The surface that concerns us lies on an antibiotic biosynthesis monooxygenase from Sphingomonadaceae. It is formed by neighbouring helical stretches rich in alanine, with methionines among the small side chains and a few charged residues around the rim.

The target had this sequence: MTVARHYIMHAKEGMDAALETALRAIADAVRPLPGCEGVEMLRDLGNERRFVFIERWADVDAHKSAAALIDKGLFASLMAALDGPPDGAYLDYLMR

The starting design was a minibinder of 87 residues: SKKEQKKHFKTFVREIYKAIEMLQKMALEEFKENGDYAGKNEKQIREEFKNARKKAPKTTYKFGIGAGVDEKIILEVLKEVKEERAQ

All structures here were computed, and whether binding rose or fell was a prediction that no experiment checked. Each step made substitutions in the parent, the best design up to that point. The starting design could not be placed reliably on the target, so we could not say what any of its residues touched.

The first step was A19V+G66H, which enlarged one small residue in the binder's first helix and another in its second. Predicted binding was reduced. The placement remained uncertain, and neither substitution could be blamed alone.

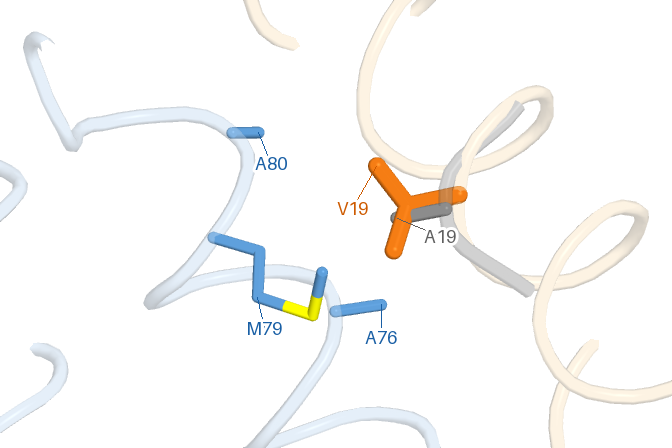
A19V is shown near target A76, M79 and A80, with the old side chain gray, the new one orange and target residues blue. Throughout, dashed lines are the polar contacts of just the one model drawn; the text counts only contacts that most of the models share.

Next, F49E exchanged an aromatic ring in the second helix for an acid. Predicted binding was essentially unchanged, with no dependable contacts to explain why, and the parent stayed.

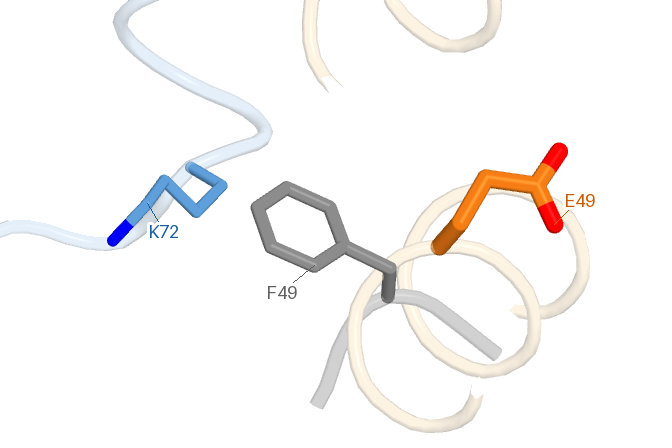
F49E is shown with target K72.

K40E reversed a charge in a binder loop. This variant performed about as well as the parent in silico, still lacked a settled position, and was not kept.

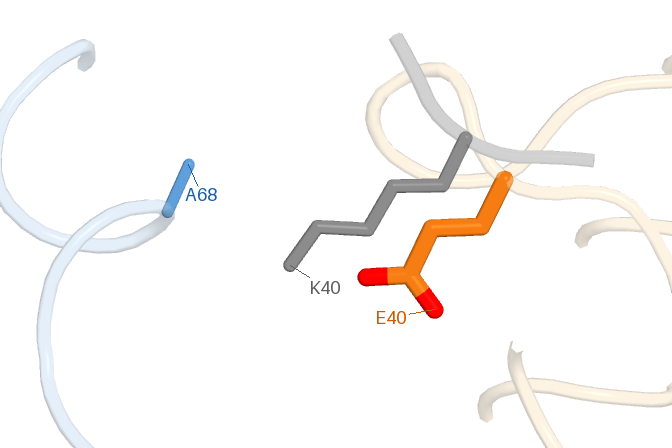
K40E is shown with target A68.

With L23K, a hydrophobic residue of the first helix became positively charged. The design underperformed in silico. Perhaps the position needed leucine's shape or nonpolar surface, though the model was too uncertain to tell.

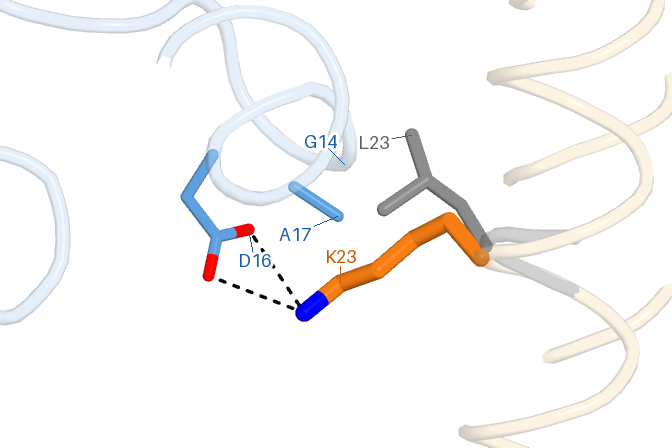
L23K appears with target G14, D16 and A17, the old binder overlaid on the new pose.

The fifth step returned to the second-helix phenylalanine with F49Q, and predicted binding was reduced. Since the similarly sized glutamate had been tolerated, a negative charge may have offset the loss of the ring where a neutral amide could not.

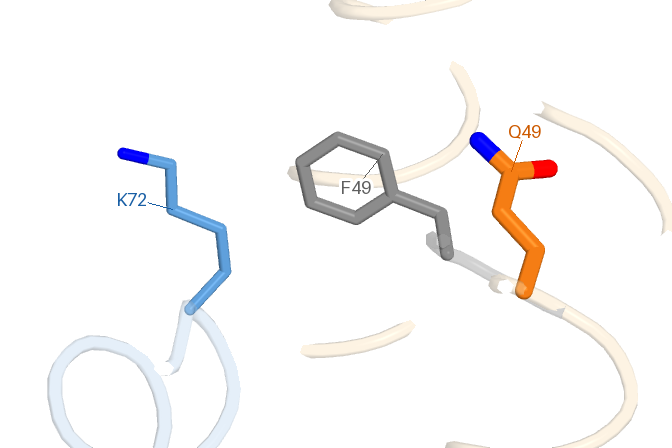
F49Q is shown with target K72.

A19M then replaced a methyl group in the first helix with a long, flexible side chain. It underperformed the parent in silico, possibly for lack of room, although there was no trustworthy interface to inspect.

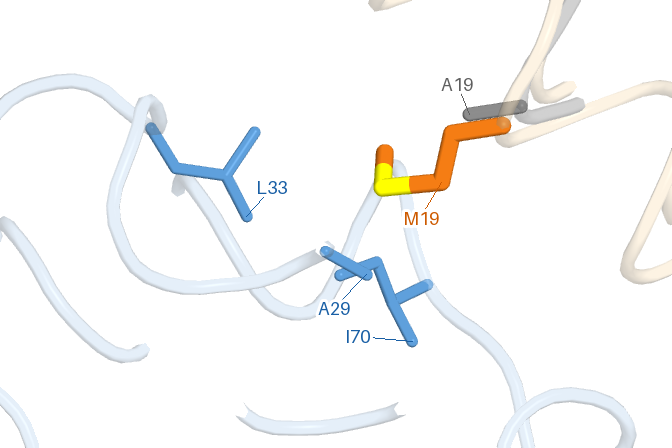
A19M appears with target A29, L33 and I70, the old binder overlaid on the new pose.

E48L turned an acid in the second helix into a hydrophobic residue. The result was reduced predicted binding, which suggested that the charge mattered, even though no partner could be assigned to it.

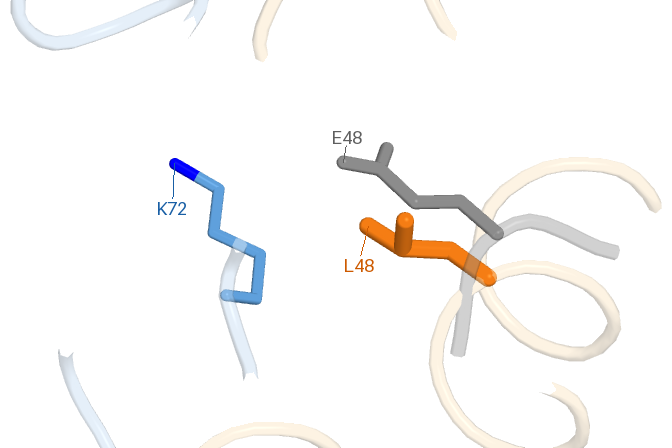
E48L is shown with target K72.

Farther along that helix, K55S traded a long basic side chain for a short polar one. Predicted binding was reduced here too, and the unsettled complex offered no explanation.

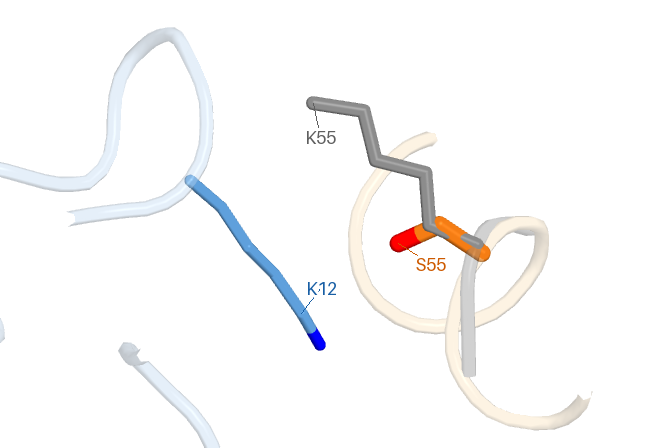
K55S appears with target K12, the old binder overlaid on the new pose.

The ninth step, E48Y+A67F, put two aromatic rings on the second helix. The pair underperformed in silico. That agreed with the earlier cost of removing the binder's E48, but this step could not separate the two effects.

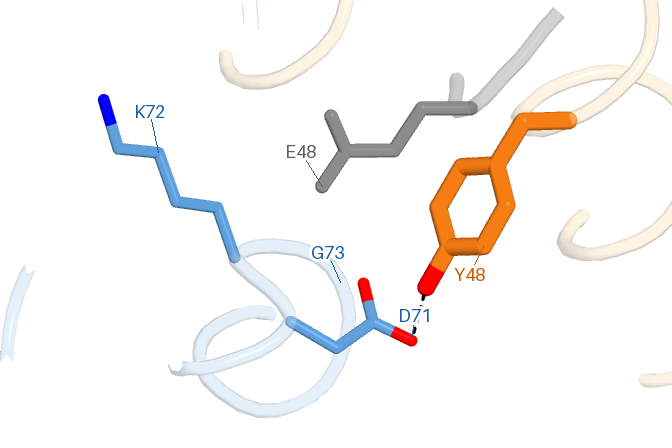
E48Y is shown with target D71, K72 and G73.

L23R+Y37W combined a positive charge in the first helix with a larger ring in a loop. Predicted binding was reduced. The arginine may have shared lysine's difficulty at position 23, though the tryptophan could also have contributed.

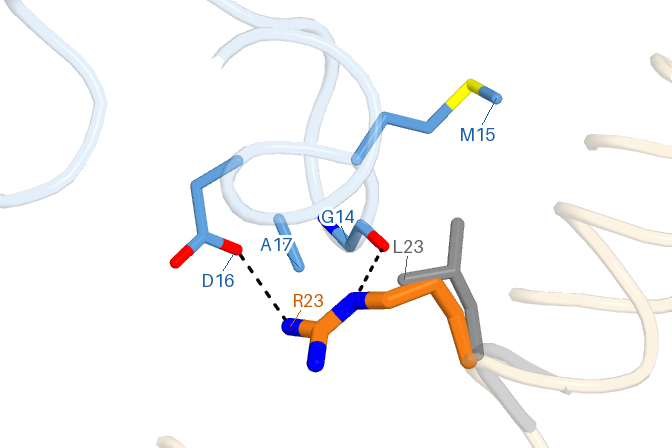
L23R appears with target G14, M15, D16 and A17, the old binder overlaid on the new pose.

A19M+L23I altered two residues a helical turn apart while keeping both nonpolar. This design underperformed in silico and had no clear placement. Because A19M had been unfavorable alone, we learned little about the isoleucine.

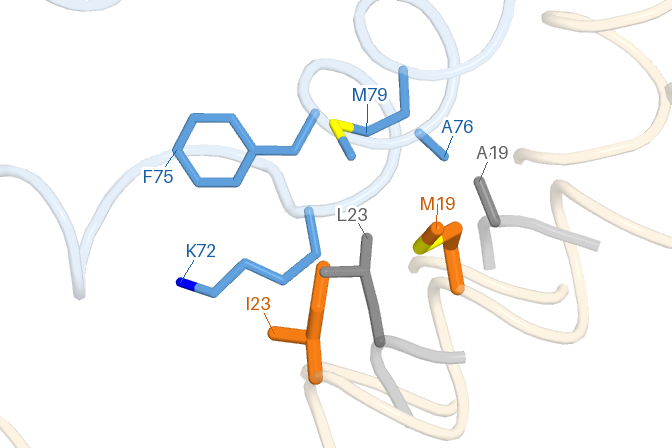
A19M+L23I is shown with target K72, F75, A76 and M79.

Then A19L put a branched side chain in place of the same alanine, and predicted binding was reduced. Every larger residue tried there had appeared in a poorer design, which hinted at a tight space. The starting design was still the parent.

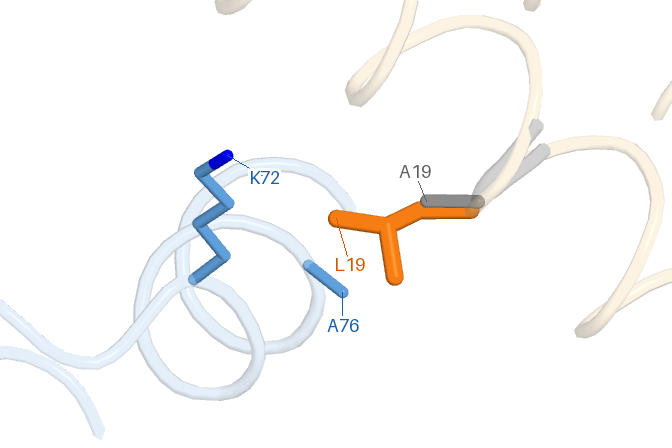
A19L appears with target K72 and A76, the old binder overlaid on the new pose.

The thirteenth step was I16H, replacing a first-helix isoleucine that had no assignable contacts. Predicted binding was greatly improved, and the binder now took up a well-defined position. Its H16 rested against target G73, A76 and S77, and hydrogen-bonded to both the side chain and the backbone of S77. Histidine can lie flat over small residues while offering ring nitrogens to a polar partner, and those directional bonds, impossible for an isoleucine side chain, probably helped to locate the helix. This design became the parent.

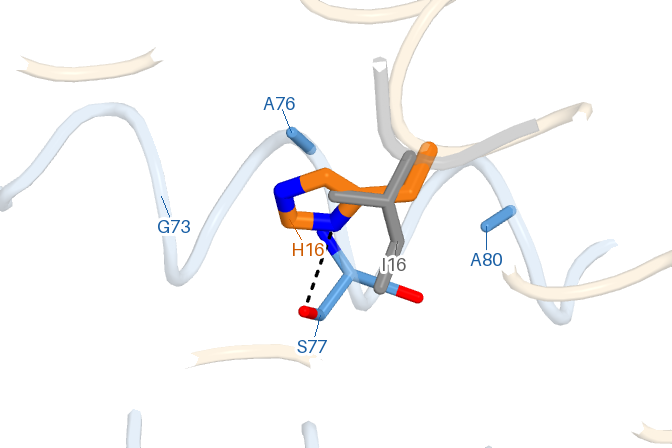
I16H is shown with target G73, A76, S77 and A80.

E48K reversed the charge of a binder glutamate that lay against target K72 and formed a salt bridge with it. The variant underperformed by a wide margin in silico. The new lysine paired with target D71, and binder L23 met target K72. However, binder K55 lost its own bridge to D71, while H16 lost its contact with target G73 and its bond to the S77 backbone. The reversal apparently shifted the binder, at a cost the new ion pair did not cover, and the glutamate was retained.

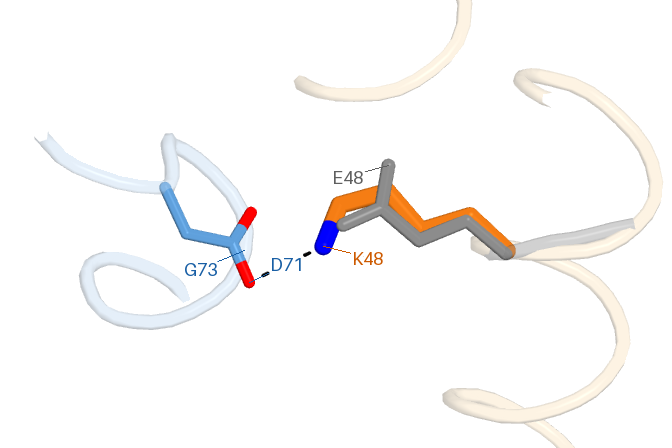
E48K appears with target D71 and G73, the old binder overlaid on the new pose.

Next came E15R+A38E. In the parent, E15 of the first helix touched target A80, and the loop residue A38 only grazed target A68. The pair outperformed the parent in silico and was carried forward. R15 lay against target K12 and A80 and hydrogen-bonded to the backbone of M79, A80 and L82. Carbonyl oxygens exposed at the end of a helix suit arginine, which may have outweighed the nearby positive charge of K12. Meanwhile, binder E38 settled against target A68 and formed a salt bridge with K72. Either substitution, or both, could have supplied the gain.

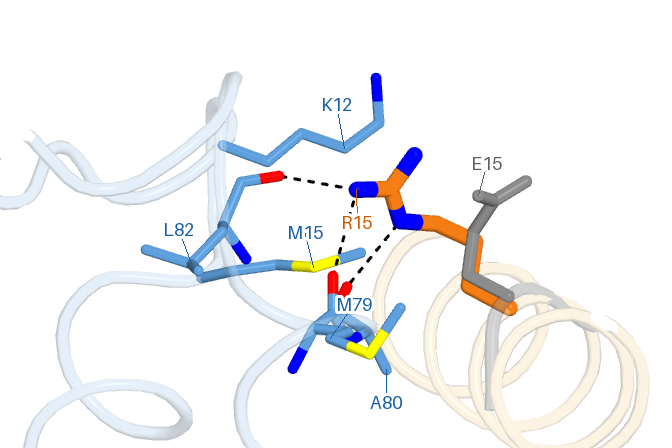
E15R is shown with target K12, M15, M79, A80 and L82.

F12V shrank a first-helix residue whose ring contacted target M15, A18, S77, A80 and A81. Predicted binding was sharply reduced. Valine reached only M15, and its neighbours suffered as well: binder H8 left target G14, binder T11 left M15, and R15 lost its bond to the target's M79 backbone. The ring seemed to anchor this end of the helix by spanning both stretches of the site, and it stayed in the parent.

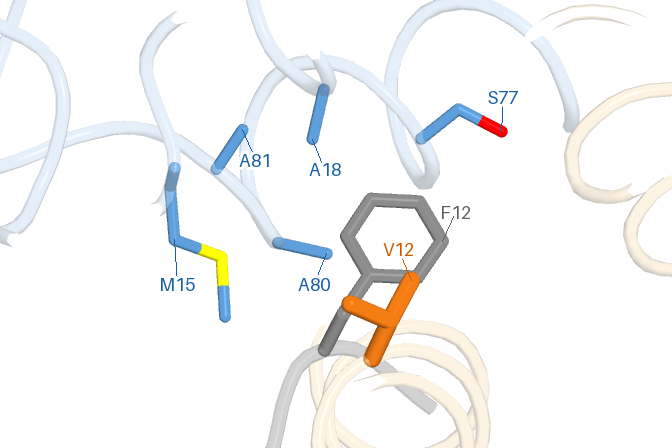
F12V is shown with target M15, A18, S77, A80 and A81.

E38Q+A67F changed the loop glutamate that touched target A68 and paired with K72, along with a second-helix alanine that touched target A17. Predicted binding was about unchanged, so neither was adopted. Q38 kept the A68 contact and held K72 through a hydrogen bond. F67 spread over target A17, A18 and T21, but the backbone of binder G66 lost its hydrogen bond to T21. Added packing may have balanced weaker polar interactions, or each change may have mattered little.

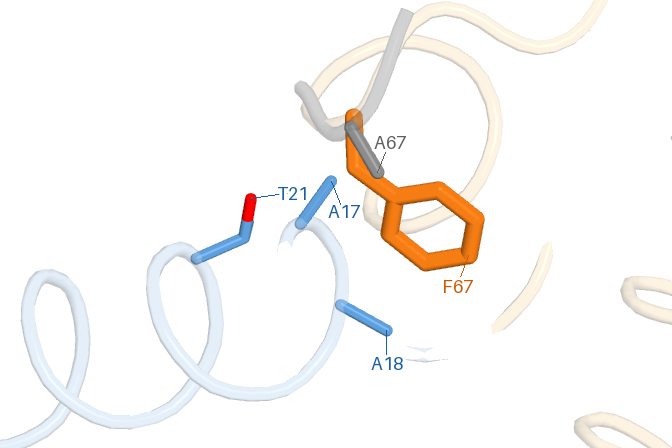
A67F is shown with target A17, A18 and T21.

R15M removed the arginine that contacted target K12 and A80 and bonded to the backbone of M79, A80 and L82. It underperformed in silico, and R15 stayed. Methionine kept only the A80 contact. Relieving the repulsion from K12 was apparently worth less than the lost hydrogen bonds and packing.

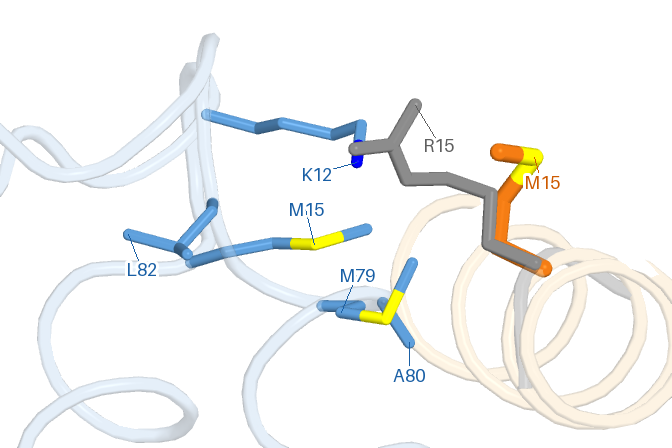
R15M is shown with target K12, M15, M79, A80 and L82.

F63I replaced a second-helix ring that sat against target T21, A22, L74 and S77. Predicted binding was improved, and the substitution was kept. Isoleucine gave up L74, gained target A18 and retained the others. Elsewhere, binder A67 also reached A18, and binder H8 gained a hydrogen bond to the backbone of target E13. The more compact side chain probably let the binder settle better onto this alanine-rich surface.

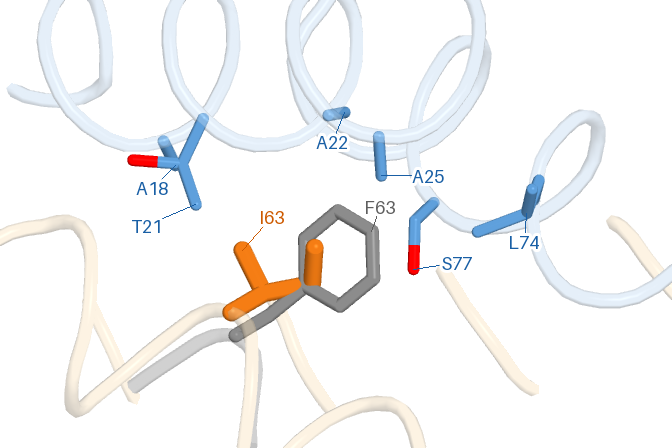
F63I is shown with target A18, T21, A22, A25, L74 and S77.

The best design overall therefore carried E15R+I16H+A38E+F63I. It far outperformed the start in silico, and its interface was predicted with confidence.

Its sequence was: SKKEQKKHFKTFVRRHYKAIEMLQKMALEEFKENGDYEGKNEKQIREEFKNARKKAPKTTYKIGIGAGVDEKIILEVLKEVKEERAQ

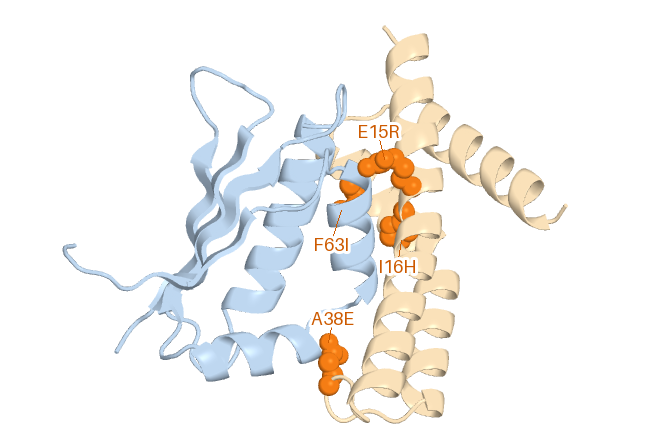
The final complex is shown with the target pale blue, the binder pale orange and the side chains that differ from the start as orange spheres.

So what did this target want from a binder? Along the binder's first helix, the predictions favored a large aromatic residue at 12 to span target M15 through A81, a histidine at 16 to bond with target S77, and an arginine at 15 to meet the target backbone at M79, A80 and L82. They favored a small alanine at 19, against target A76 and M79, and leucine at 23, which also reached F75. In the second helix, a compact hydrophobic residue at 63 suited target A18, T21 and A22.

At the rim, the predictions favored complementary charges: an acid at binder 48 for target K72, and a lysine at binder 55 for target D71. An acid at binder 38 also paired with K72, though the evidence that it was needed was weaker. The changes to avoid, by the same predictions, were shrinking the anchor at 12, removing the hydrogen-bond donors at 15 or 16, adding bulk at 19, putting glutamine at 49, and placing a positive charge at 23 or 48.